User: The target is a resolvase-like protein from Kribbella. What site does this 69-residue minibinder face?

Target sequence: MHVPATPALGFVSMSFVRNTGELLAIRRQLKAFATEHRLQITKVYVEEPGPPSAAFDLLESLLESDGQPLVVPTLHHLAAIGHPLKIRDHLRRCTHEVLIATMPAERTC

Starting binder: MKHFSRAHMRFVYRAIRRLFRKLRAALQRARRAGSARGIRSAESMLLFLIAFVEHNGVKDTSELRRALQ

In silico complex, binder last:
């Protein structure tokens, strides 16, 4: 049992992911960032190549949430939705901060 | 810019209409309740939807824009 964290959503575009191993590393990176910032990522939306699907599900989840932040590996992943800086600005106006999951330095000697 | 099959485009348009109906209903509810926060949220998400559909090559967004008026 743990102290409840602030709910958040994650988004990853496979256009910026080279293989399944990198996706796993990205998922670990998102989880580590969330833990460090007292967030609970309730779902990570992964956009596959082809027609947009996960982006629409993300938009629906954002509409139904109030102020939940969106966590991404880099802003470039938002290119699946639109121009990354424009999308970030739109989300901020909708009260959804966009957080970039940086790696903790603890693994570097 | 993007090239999708006819089946894929039908899916995209169906998803757009589903989201639009939800957003329009949310805006109407907020207006009837007099909720300034709800109005701002729904309007901002409609603007986001417009930007997203334009990114995916939808040329006519006039129906979505009329909902903001």
């Amino acid at each position: 049992m743990h102290v409840p964290a602030t709910p958040a959503l994650g988004f990853v575009s496979m256009s910026f992911v080279r293989n399944t191993g990198e996706l796993l590393a990205i998922r670990r990176q998102l989880k580590a960032f969330a833990t460090e910032h007292r967030l609970q990522i309730t779902k990570v939306y992964v956009e596959e190549p082809g027609p947009p699907s996960a982006a629409f599900d993300l938009l629906e989840s954002l509409l139904e949430s109030d102020g939940q932040p969106l966590v991404v590996p880099t802003l470039h992943h938002l290119a699946a939705i639109g121009h990354p800086l424009k999308i970030r600005d739109h989300l901020r106006r909708c009260t959804h901060e966009v957080l970039i999951a940086t790696m903790p330095a603890e693994r570097t000697c | 810019m993007k090239h999708f099959s006819r089946a894929h485009m039908r899916f995209v348009y169906r998803a757009i209409r589903r989201l639009f109906r939800k957003l329009r209903a949310a805006l109407q509810r907020a207006r009837r309740a007099g909720s300034a926060r709800g109005i701002r949220s729904a309007e901002s998400m409609l603007l986001f939807l417009i930007a997203f559909v334009e990114h995916n090559g939808v040329k006519d967004t006039s129906e979505l824009r009329r909902a903001l008026q």

Advisor: A mostly helical surface, where the target's hydrophobic Phe56, Leu59, Leu63 and Ile81 lie among polar residues such as Glu60, Asp66 and His90. The binder faces it with two helices. Every structure and outcome here is a computed prediction, with nothing measured in a lab. Each candidate is built on, and compared with, the best design so far, called the template.

User: What is the verdict on alanine in place of Phe48? That ring on the binder's second helix touches the target's Leu59, Ile81, Ile87, His90 and Leu91.

Advisor: Beneficial, as predicted, and this becomes the template. Ala48 keeps only the His90 contact, while the binder's Met45 now reaches the target's Leu91. The ring may be too bulky for the helix to settle comfortably.

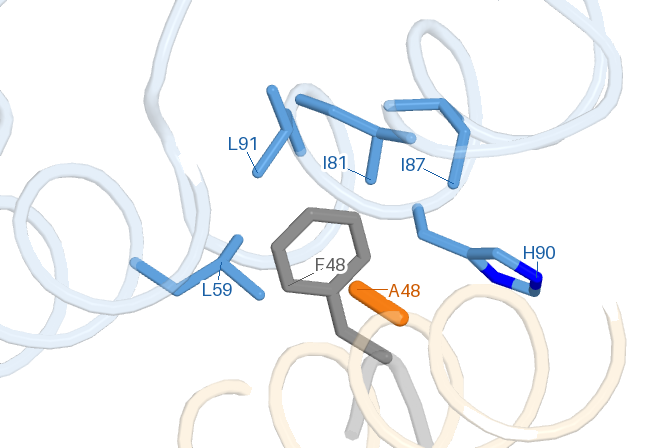
Alanine (orange) in place of Phe48 (gray), with the target's Leu59, Ile81, Ile87, His90 and Leu91 in blue. Throughout, dashed lines are the polar contacts of just the one model drawn; the text counts only contacts that most of the models share.

User: Evaluate arginine in place of Leu23, a first-helix residue resting on the target's Leu63: better binder, worse or equivalent?

Advisor: A far worse binder in the prediction, with no reliable placement on the target. A charged group probably makes a poor partner for that leucine.

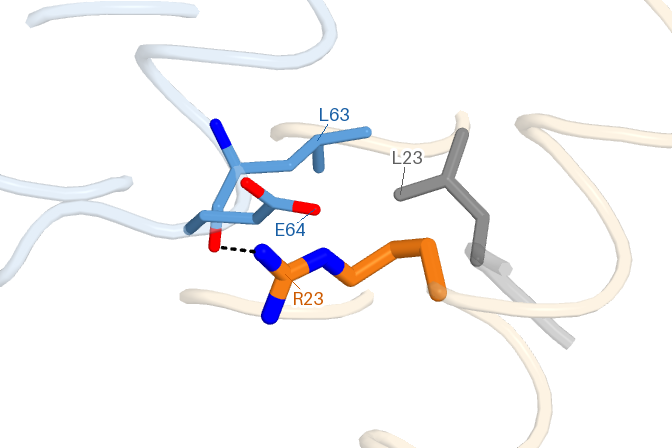
Arginine in place of Leu23, beside the target's Leu63 and Glu64.

User: Is arginine in place of Val12 harmful or helpful? This first-helix valine touches the target's Pro52 and Phe56.

Advisor: Harmful, apparently, since predicted binding falls. The complex is too uncertain to read contacts from, but a long, charged side chain plausibly fits badly against those nonpolar rings.

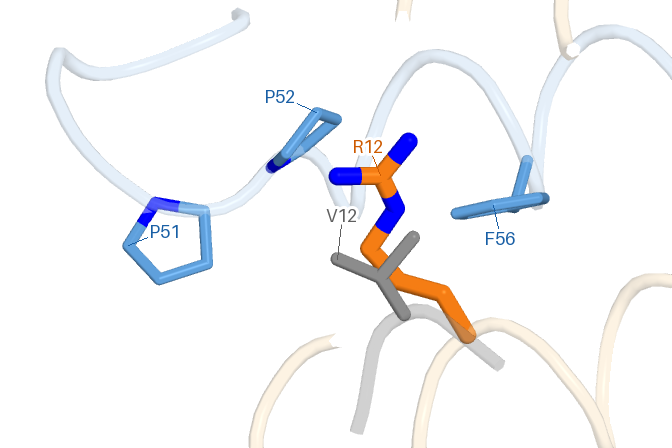
Arginine in place of Val12, near the target's Pro51, Pro52 and Phe56.

User: On the second helix, Ser41 grazes the target's Arg93 and Cys94, while His55 hydrogen-bonds to its Ala79 backbone and touches Ile81 and Gly82. Does leucine in place of Ser41, with threonine in place of His55, improve binding, or is it a liability?

Advisor: It's a large predicted liability, leaving no dependable bound arrangement. Threonine may be too short to replace histidine, though either substitution could be responsible.

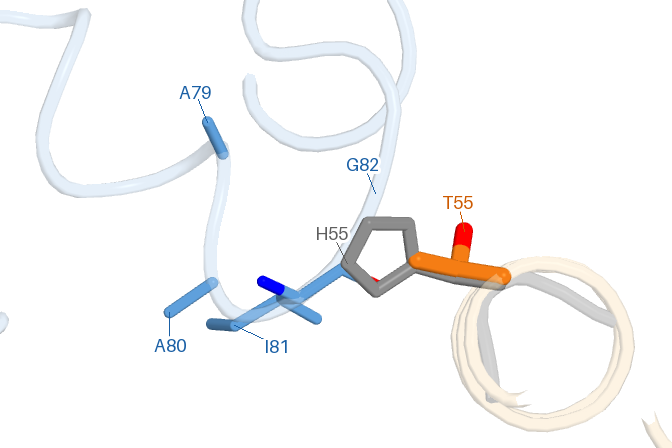
Threonine in place of His55, overlaid on the template's pose, with the target's Ala79, Ala80, Ile81 and Gly82.

User: Judge phenylalanine in place of His8 plus lysine in place of Phe52. His8, on the first helix, touches the target's Pro51; Phe52, on the second, meets its Pro52, Ala55, Phe56, Leu59 and Ile81. Does binding drop?

Advisor: Yes, predicted binding drops sharply, and the binder's position becomes uncertain. Burying lysine's charge in a hydrophobic patch is a likely cause, but this pair cannot isolate it.

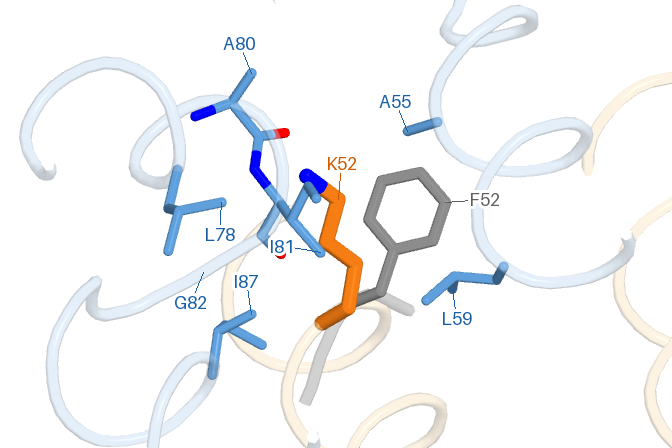
Lysine in place of Phe52, overlaid on the template's pose, with target residues including Ala55, Leu59 and Ile81.

User: Tell me plainly whether valine in place of His8, against the target's Pro51, helps or harms.

Advisor: Neither, really, as modelled, so the template stays. Val8 still touches Pro51, although the binder's Phe11 loses the target's Ser53. This contact seems not to require histidine.

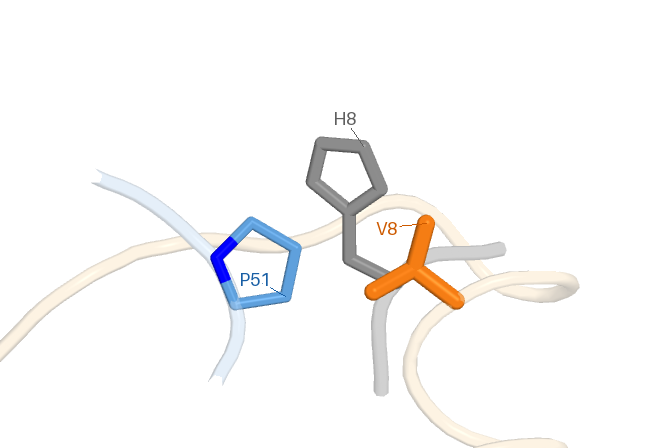
Valine in place of His8, next to the target's Pro51.

User: What is the verdict on glutamate in place of Lys22 with valine in place of Leu47? The first-helix lysine forms salt bridges with the target's Glu60 and Glu64, and the second-helix leucine leans on its His90.

Advisor: Strongly detrimental in the prediction, with no trustworthy complex. Glutamate would probably repel the two acidic residues, while valine is shorter than leucine and less suited to a helix. Both could contribute.

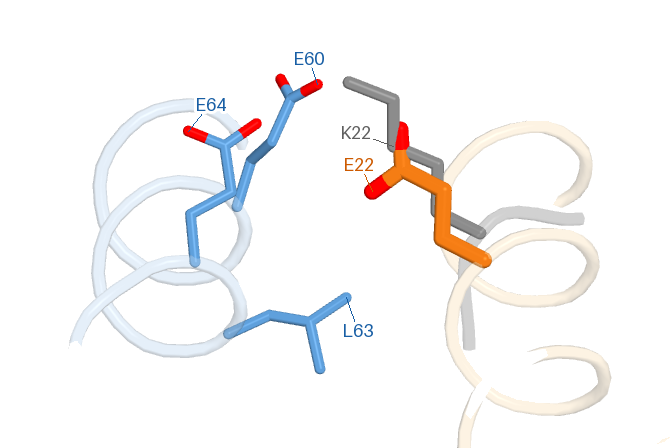
Glutamate in place of Lys22, with the target's Glu60, Leu63 and Glu64.

User: Evaluate arginine in place of Ser41 with leucine in place of Phe52. The serine skims the target's Arg93 and Cys94, and the phenylalanine covers its hydrophobic patch around Leu59.

Advisor: A far better predicted binder, and both substitutions enter the template. Arg41 hydrogen-bonds to the target's backbone at Leu62, Leu63 and Cys94, bonds to His96 and forms a salt bridge with Asp66. Leu52 retains most of the patch and gains a backbone-to-backbone hydrogen bond with the target's Ile81, while the binder's Leu49 reaches its partner's Phe56 and Leu59. A new polar anchor and easier packing may both matter; their shares cannot be separated.

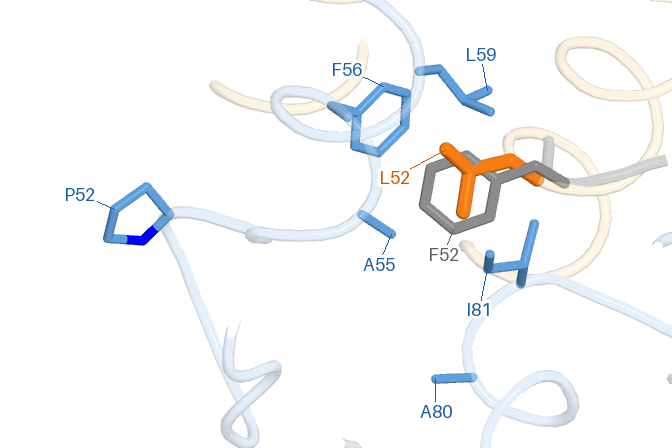
Leucine in place of Phe52, among the target's Pro52, Ala55, Phe56, Leu59, Ala80 and Ile81.

User: Is serine in place of Ala15, with arginine in place of Ala33, harmful or helpful? Both are on the first helix; Ala15 touches the target's Phe56, and Ala33 has no consistent contact.

Advisor: Neither, apparently: predicted binding is similar, and the template stands. Ser15 still meets Phe56, probably because it remains small, and Arg33 finds no lasting partner.

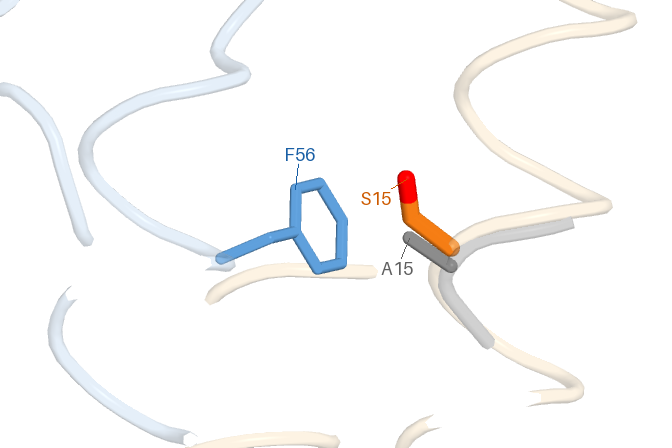
Serine in place of Ala15, beside the target's Phe56.

User: Does tyrosine in place of Val12, with serine in place of His55, improve binding, or is it a liability? Val12 now touches the target's Phe56; His55 bonds to its Ala79 backbone and contacts Ala80 and Ile81.

Advisor: It's a large liability, as computed. Tyr12 touches the target's Pro52 and Phe56, but the binder's Phe11 loses the target's Pro51 and Pro52. Ser55 bonds to the target's Ile81 backbone without histidine's packing. Crowding by tyrosine, lost coverage with serine, or both could explain it.

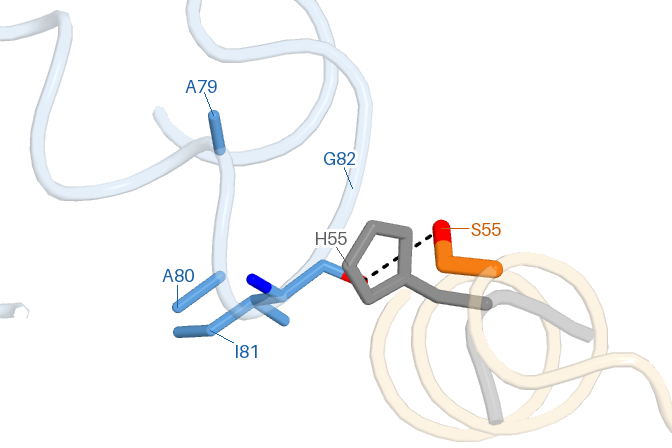
Serine in place of His55, with the target's Ala79, Ala80, Ile81 and Gly82.

User: Judge asparagine in place of Ser44, which sits on the second helix against the target's Arg93 and Cys94. Does binding drop?

Advisor: No, predicted binding climbs, making this the template. Asn44 hydrogen-bonds to the target's His90 and lies against both His90 and Arg93. Its amide probably reaches a partner that serine cannot.

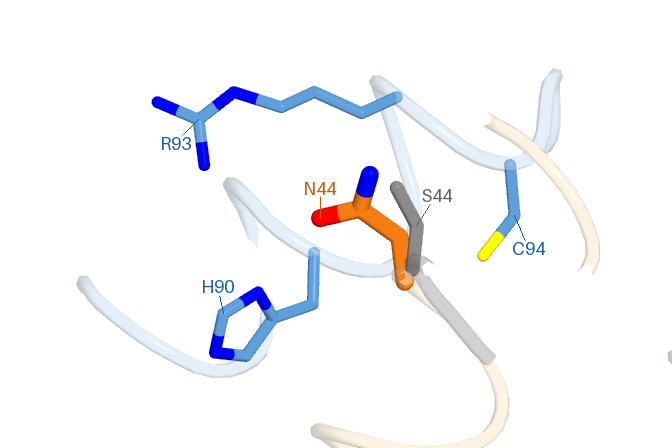
Asparagine in place of Ser44, with the target's His90, Arg93 and Cys94.

User: Tell me plainly whether histidine in place of Arg18, with tyrosine in place of Arg37, helps or harms. First-helix Arg18 touches the target's Glu60; second-helix Arg37 forms a salt bridge with its Asp66.

Advisor: Neither, really, by prediction, and the pair is not kept. His18 hydrogen-bonds to Glu60 and Tyr37 to Asp66, so the new polar contacts may simply stand in for the old.

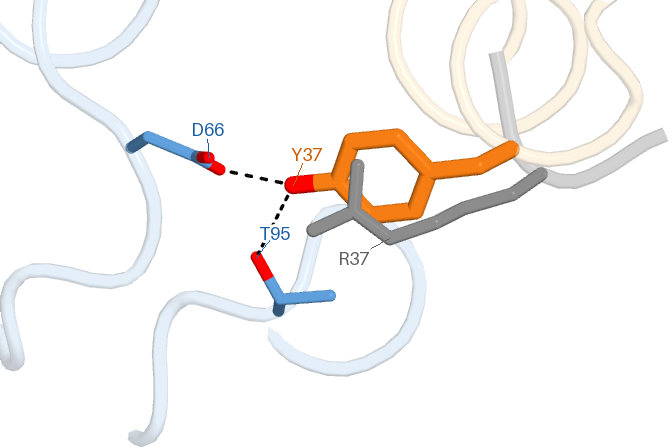
Tyrosine in place of Arg37, near the target's Asp66 and Thr95.

User: And the verdict on leucine in place of Arg37, that same partner of the target's Asp66?

Advisor: Neutral, as modelled, so the template stays. Leu37 loses the salt bridge and only brushes the target's Thr95, while the binder's Arg41 rearranges its hydrogen bonds. The bridge looks dispensable, perhaps because Arg41 also pairs with Asp66.

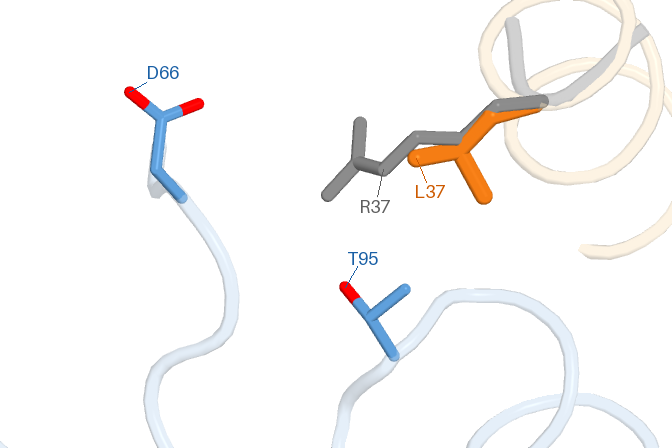
Leucine in place of Arg37, near the target's Asp66 and Thr95.

User: Evaluate alanine in place of Leu19 with glutamate in place of Arg40. First-helix Leu19 rests on the target's Phe56 and Glu60; second-helix Arg40 hardly reaches its Arg93.

Advisor: A far worse predicted binder. Ala19 only grazes Glu60, Glu40 forms no salt bridge with Arg93, and the binder's Arg37 loses its bridge to the target's Asp66. A gap left by leucine is a plausible cause, though the charge reversal may contribute.

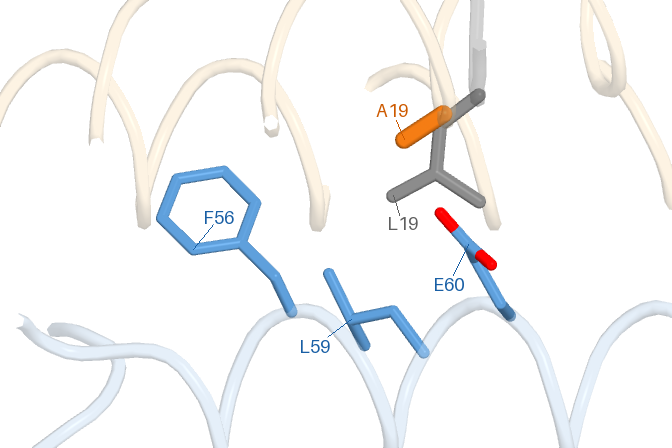
Alanine in place of Leu19, with the target's Phe56, Leu59 and Glu60.

User: Is valine in place of Arg41, with tryptophan in place of Ala48, harmful or helpful? Arg41 bonds to the target's backbone, Asp66, Thr95 and His96; Ala48 lightly touches its Leu59, Ile81, Ile87 and His90.

Advisor: Harmful, apparently, and by a wide predicted margin. Val41 keeps only a contact with the target's Cys94. Trp48 meets the target's Leu58, Leu59, Leu62, Ile81 and Leu91, but the target's His90 loses its bond to Asn44 and its contact with Leu47. The added packing seemingly cannot repay the lost polar network, and may itself displace the helix.

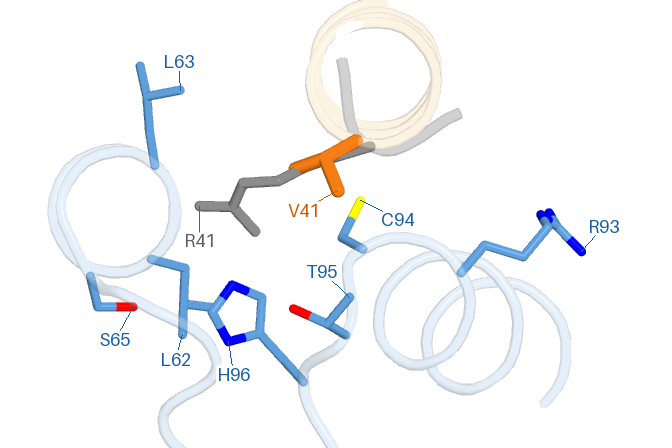
Valine in place of Arg41, with target residues including Leu62, Leu63, Cys94, Thr95 and His96.

User: Does phenylalanine in place of Asn44 improve binding, or is it a liability? The asparagine bonds to the target's His90 and touches Arg93.

Advisor: It's a predicted liability. Phe44 lies against the target's Arg93 and Cys94 but lets go of His90, and the missing hydrogen bond probably matters.

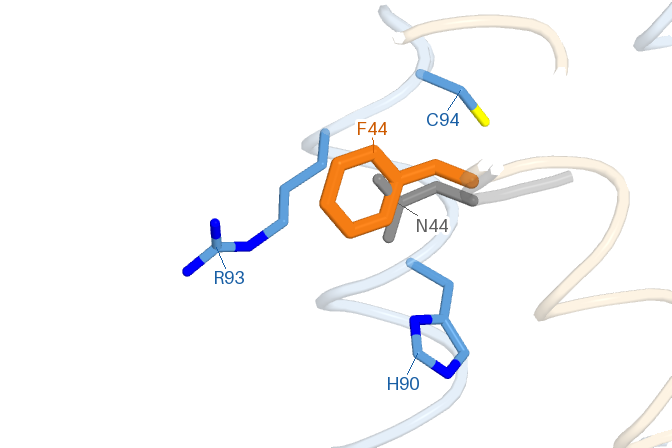
Phenylalanine in place of Asn44, with the target's His90, Arg93 and Cys94.

User: Judge valine in place of Asn44, facing the same target residues. Does binding drop?

Advisor: Yes, it drops steeply in the prediction. Val44 touches the target's His90, Arg93 and Cys94, yet its side chain cannot hydrogen-bond. Branching close to the backbone may also strain the helix, which could explain the larger loss.

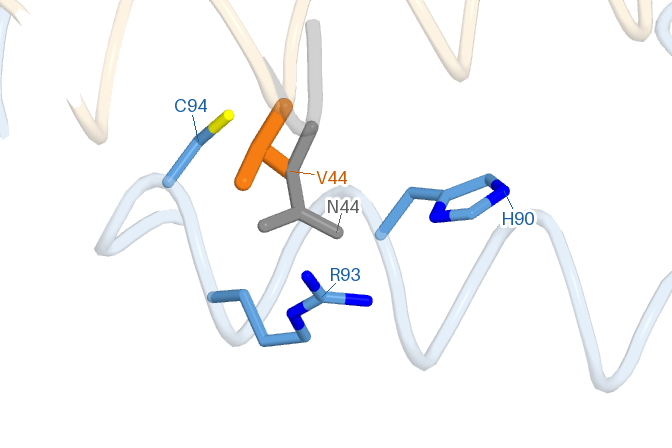
Valine in place of Asn44, with the target's His90, Arg93 and Cys94.

User: Tell me plainly whether serine in place of Asn44, with phenylalanine in place of Leu47, helps or harms. Both existing residues contact the target's His90.

Advisor: It harms predicted binding. Phe47 still touches His90, while Ser44 returns to the target's Arg93 and Cys94 without the hydrogen bond. That fits the earlier comparison of serine with asparagine; phenylalanine's own effect is unclear.

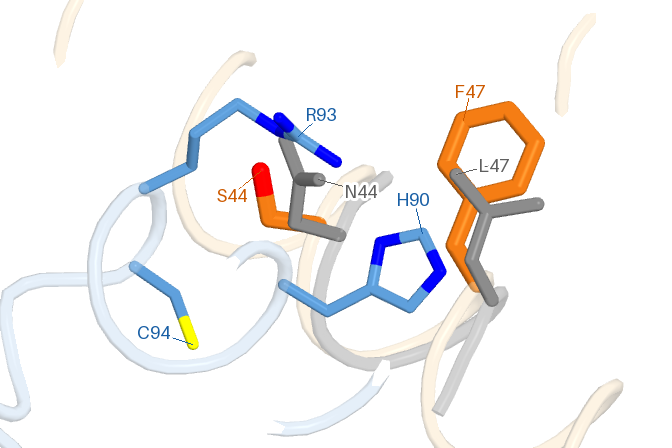
Serine in place of Asn44 and phenylalanine in place of Leu47, with the target's His90, Arg93 and Cys94.

User: What is the verdict on methionine in place of both Ile16 and His55? First-helix Ile16 skims the target's Phe56; His55 now bonds to its Ala80 backbone and touches Ala80 and Ile81.

Advisor: Strongly beneficial, as predicted, and both join the template. Met16 still only brushes Phe56, while Met55 lies across the target's Ala80, Ile81 and Gly82 without the hydrogen bond. A flexible, nonpolar chain may suit that surface, but the modest contact changes don't fully explain the gain, and neither substitution can take sole credit.

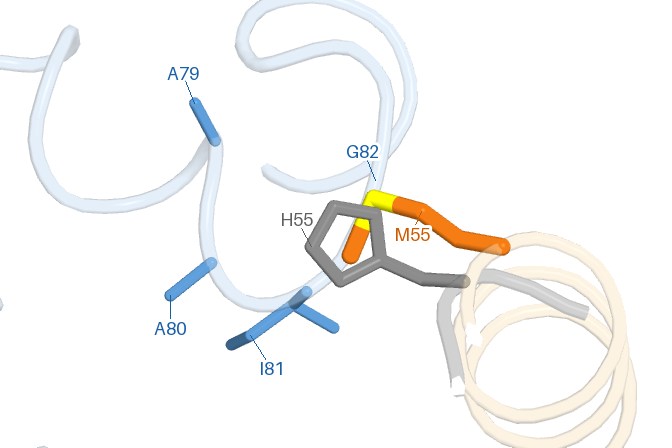
Methionine in place of His55, with the target's Ala79, Ala80, Ile81 and Gly82.

User: Which candidate ranks best overall?

Advisor: That one, carrying Met16, Arg41, Asn44, Ala48, Leu52 and Met55. It is predicted to bind far better than the start, with a confidently modelled interface.

Its sequence: MKHFSRAHMRFVYRAMRRLFRKLRAALQRARRAGSARGIRRAENMLLALIALVEMNGVKDTSELRRALQ

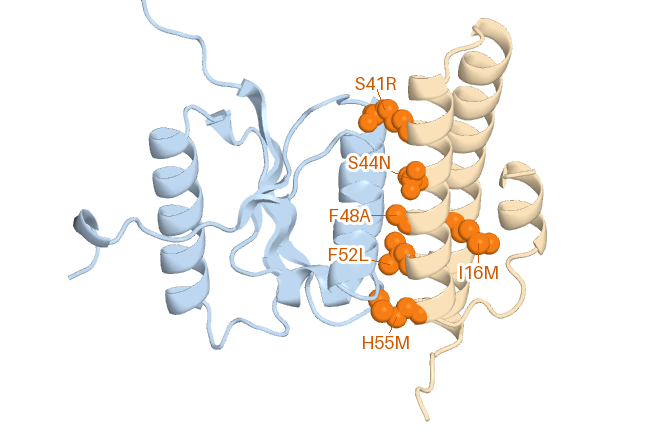
The whole final complex, with the target pale blue, the binder pale orange and side chains that differ from the start as orange spheres.

User: What does this target want from a binder?

Advisor: The predictions favor a hydrophobic center of moderate bulk. Along the binder's first helix, Phe11, Val12, Leu19 and Leu23 cover the target from Pro51 to Leu63. Along the second, Met45, a small Ala48, Leu52 and Met55 cover the surface around the target's Leu59 and Ile81.

They also favor polar side chains with the right reach: Asn44 for the target's His90, Arg41 for its Asp66 and nearby backbone, and Lys22 for its Glu60 and Glu64. Support for Val12, Leu23, Asn44 and Ala48 comes from single substitutions; the rest depends on paired changes or contacts alone. Binder positions 8, 15, 18, 33 and 37 tolerate some variation.

The predictions disfavor arginine at binder positions 12 and 23, a large ring at 48, and serine or nonpolar replacements for Asn44. Less certainly, they warn against a charge at 52, an acid at 22, and short side chains at 19, 41 and 55.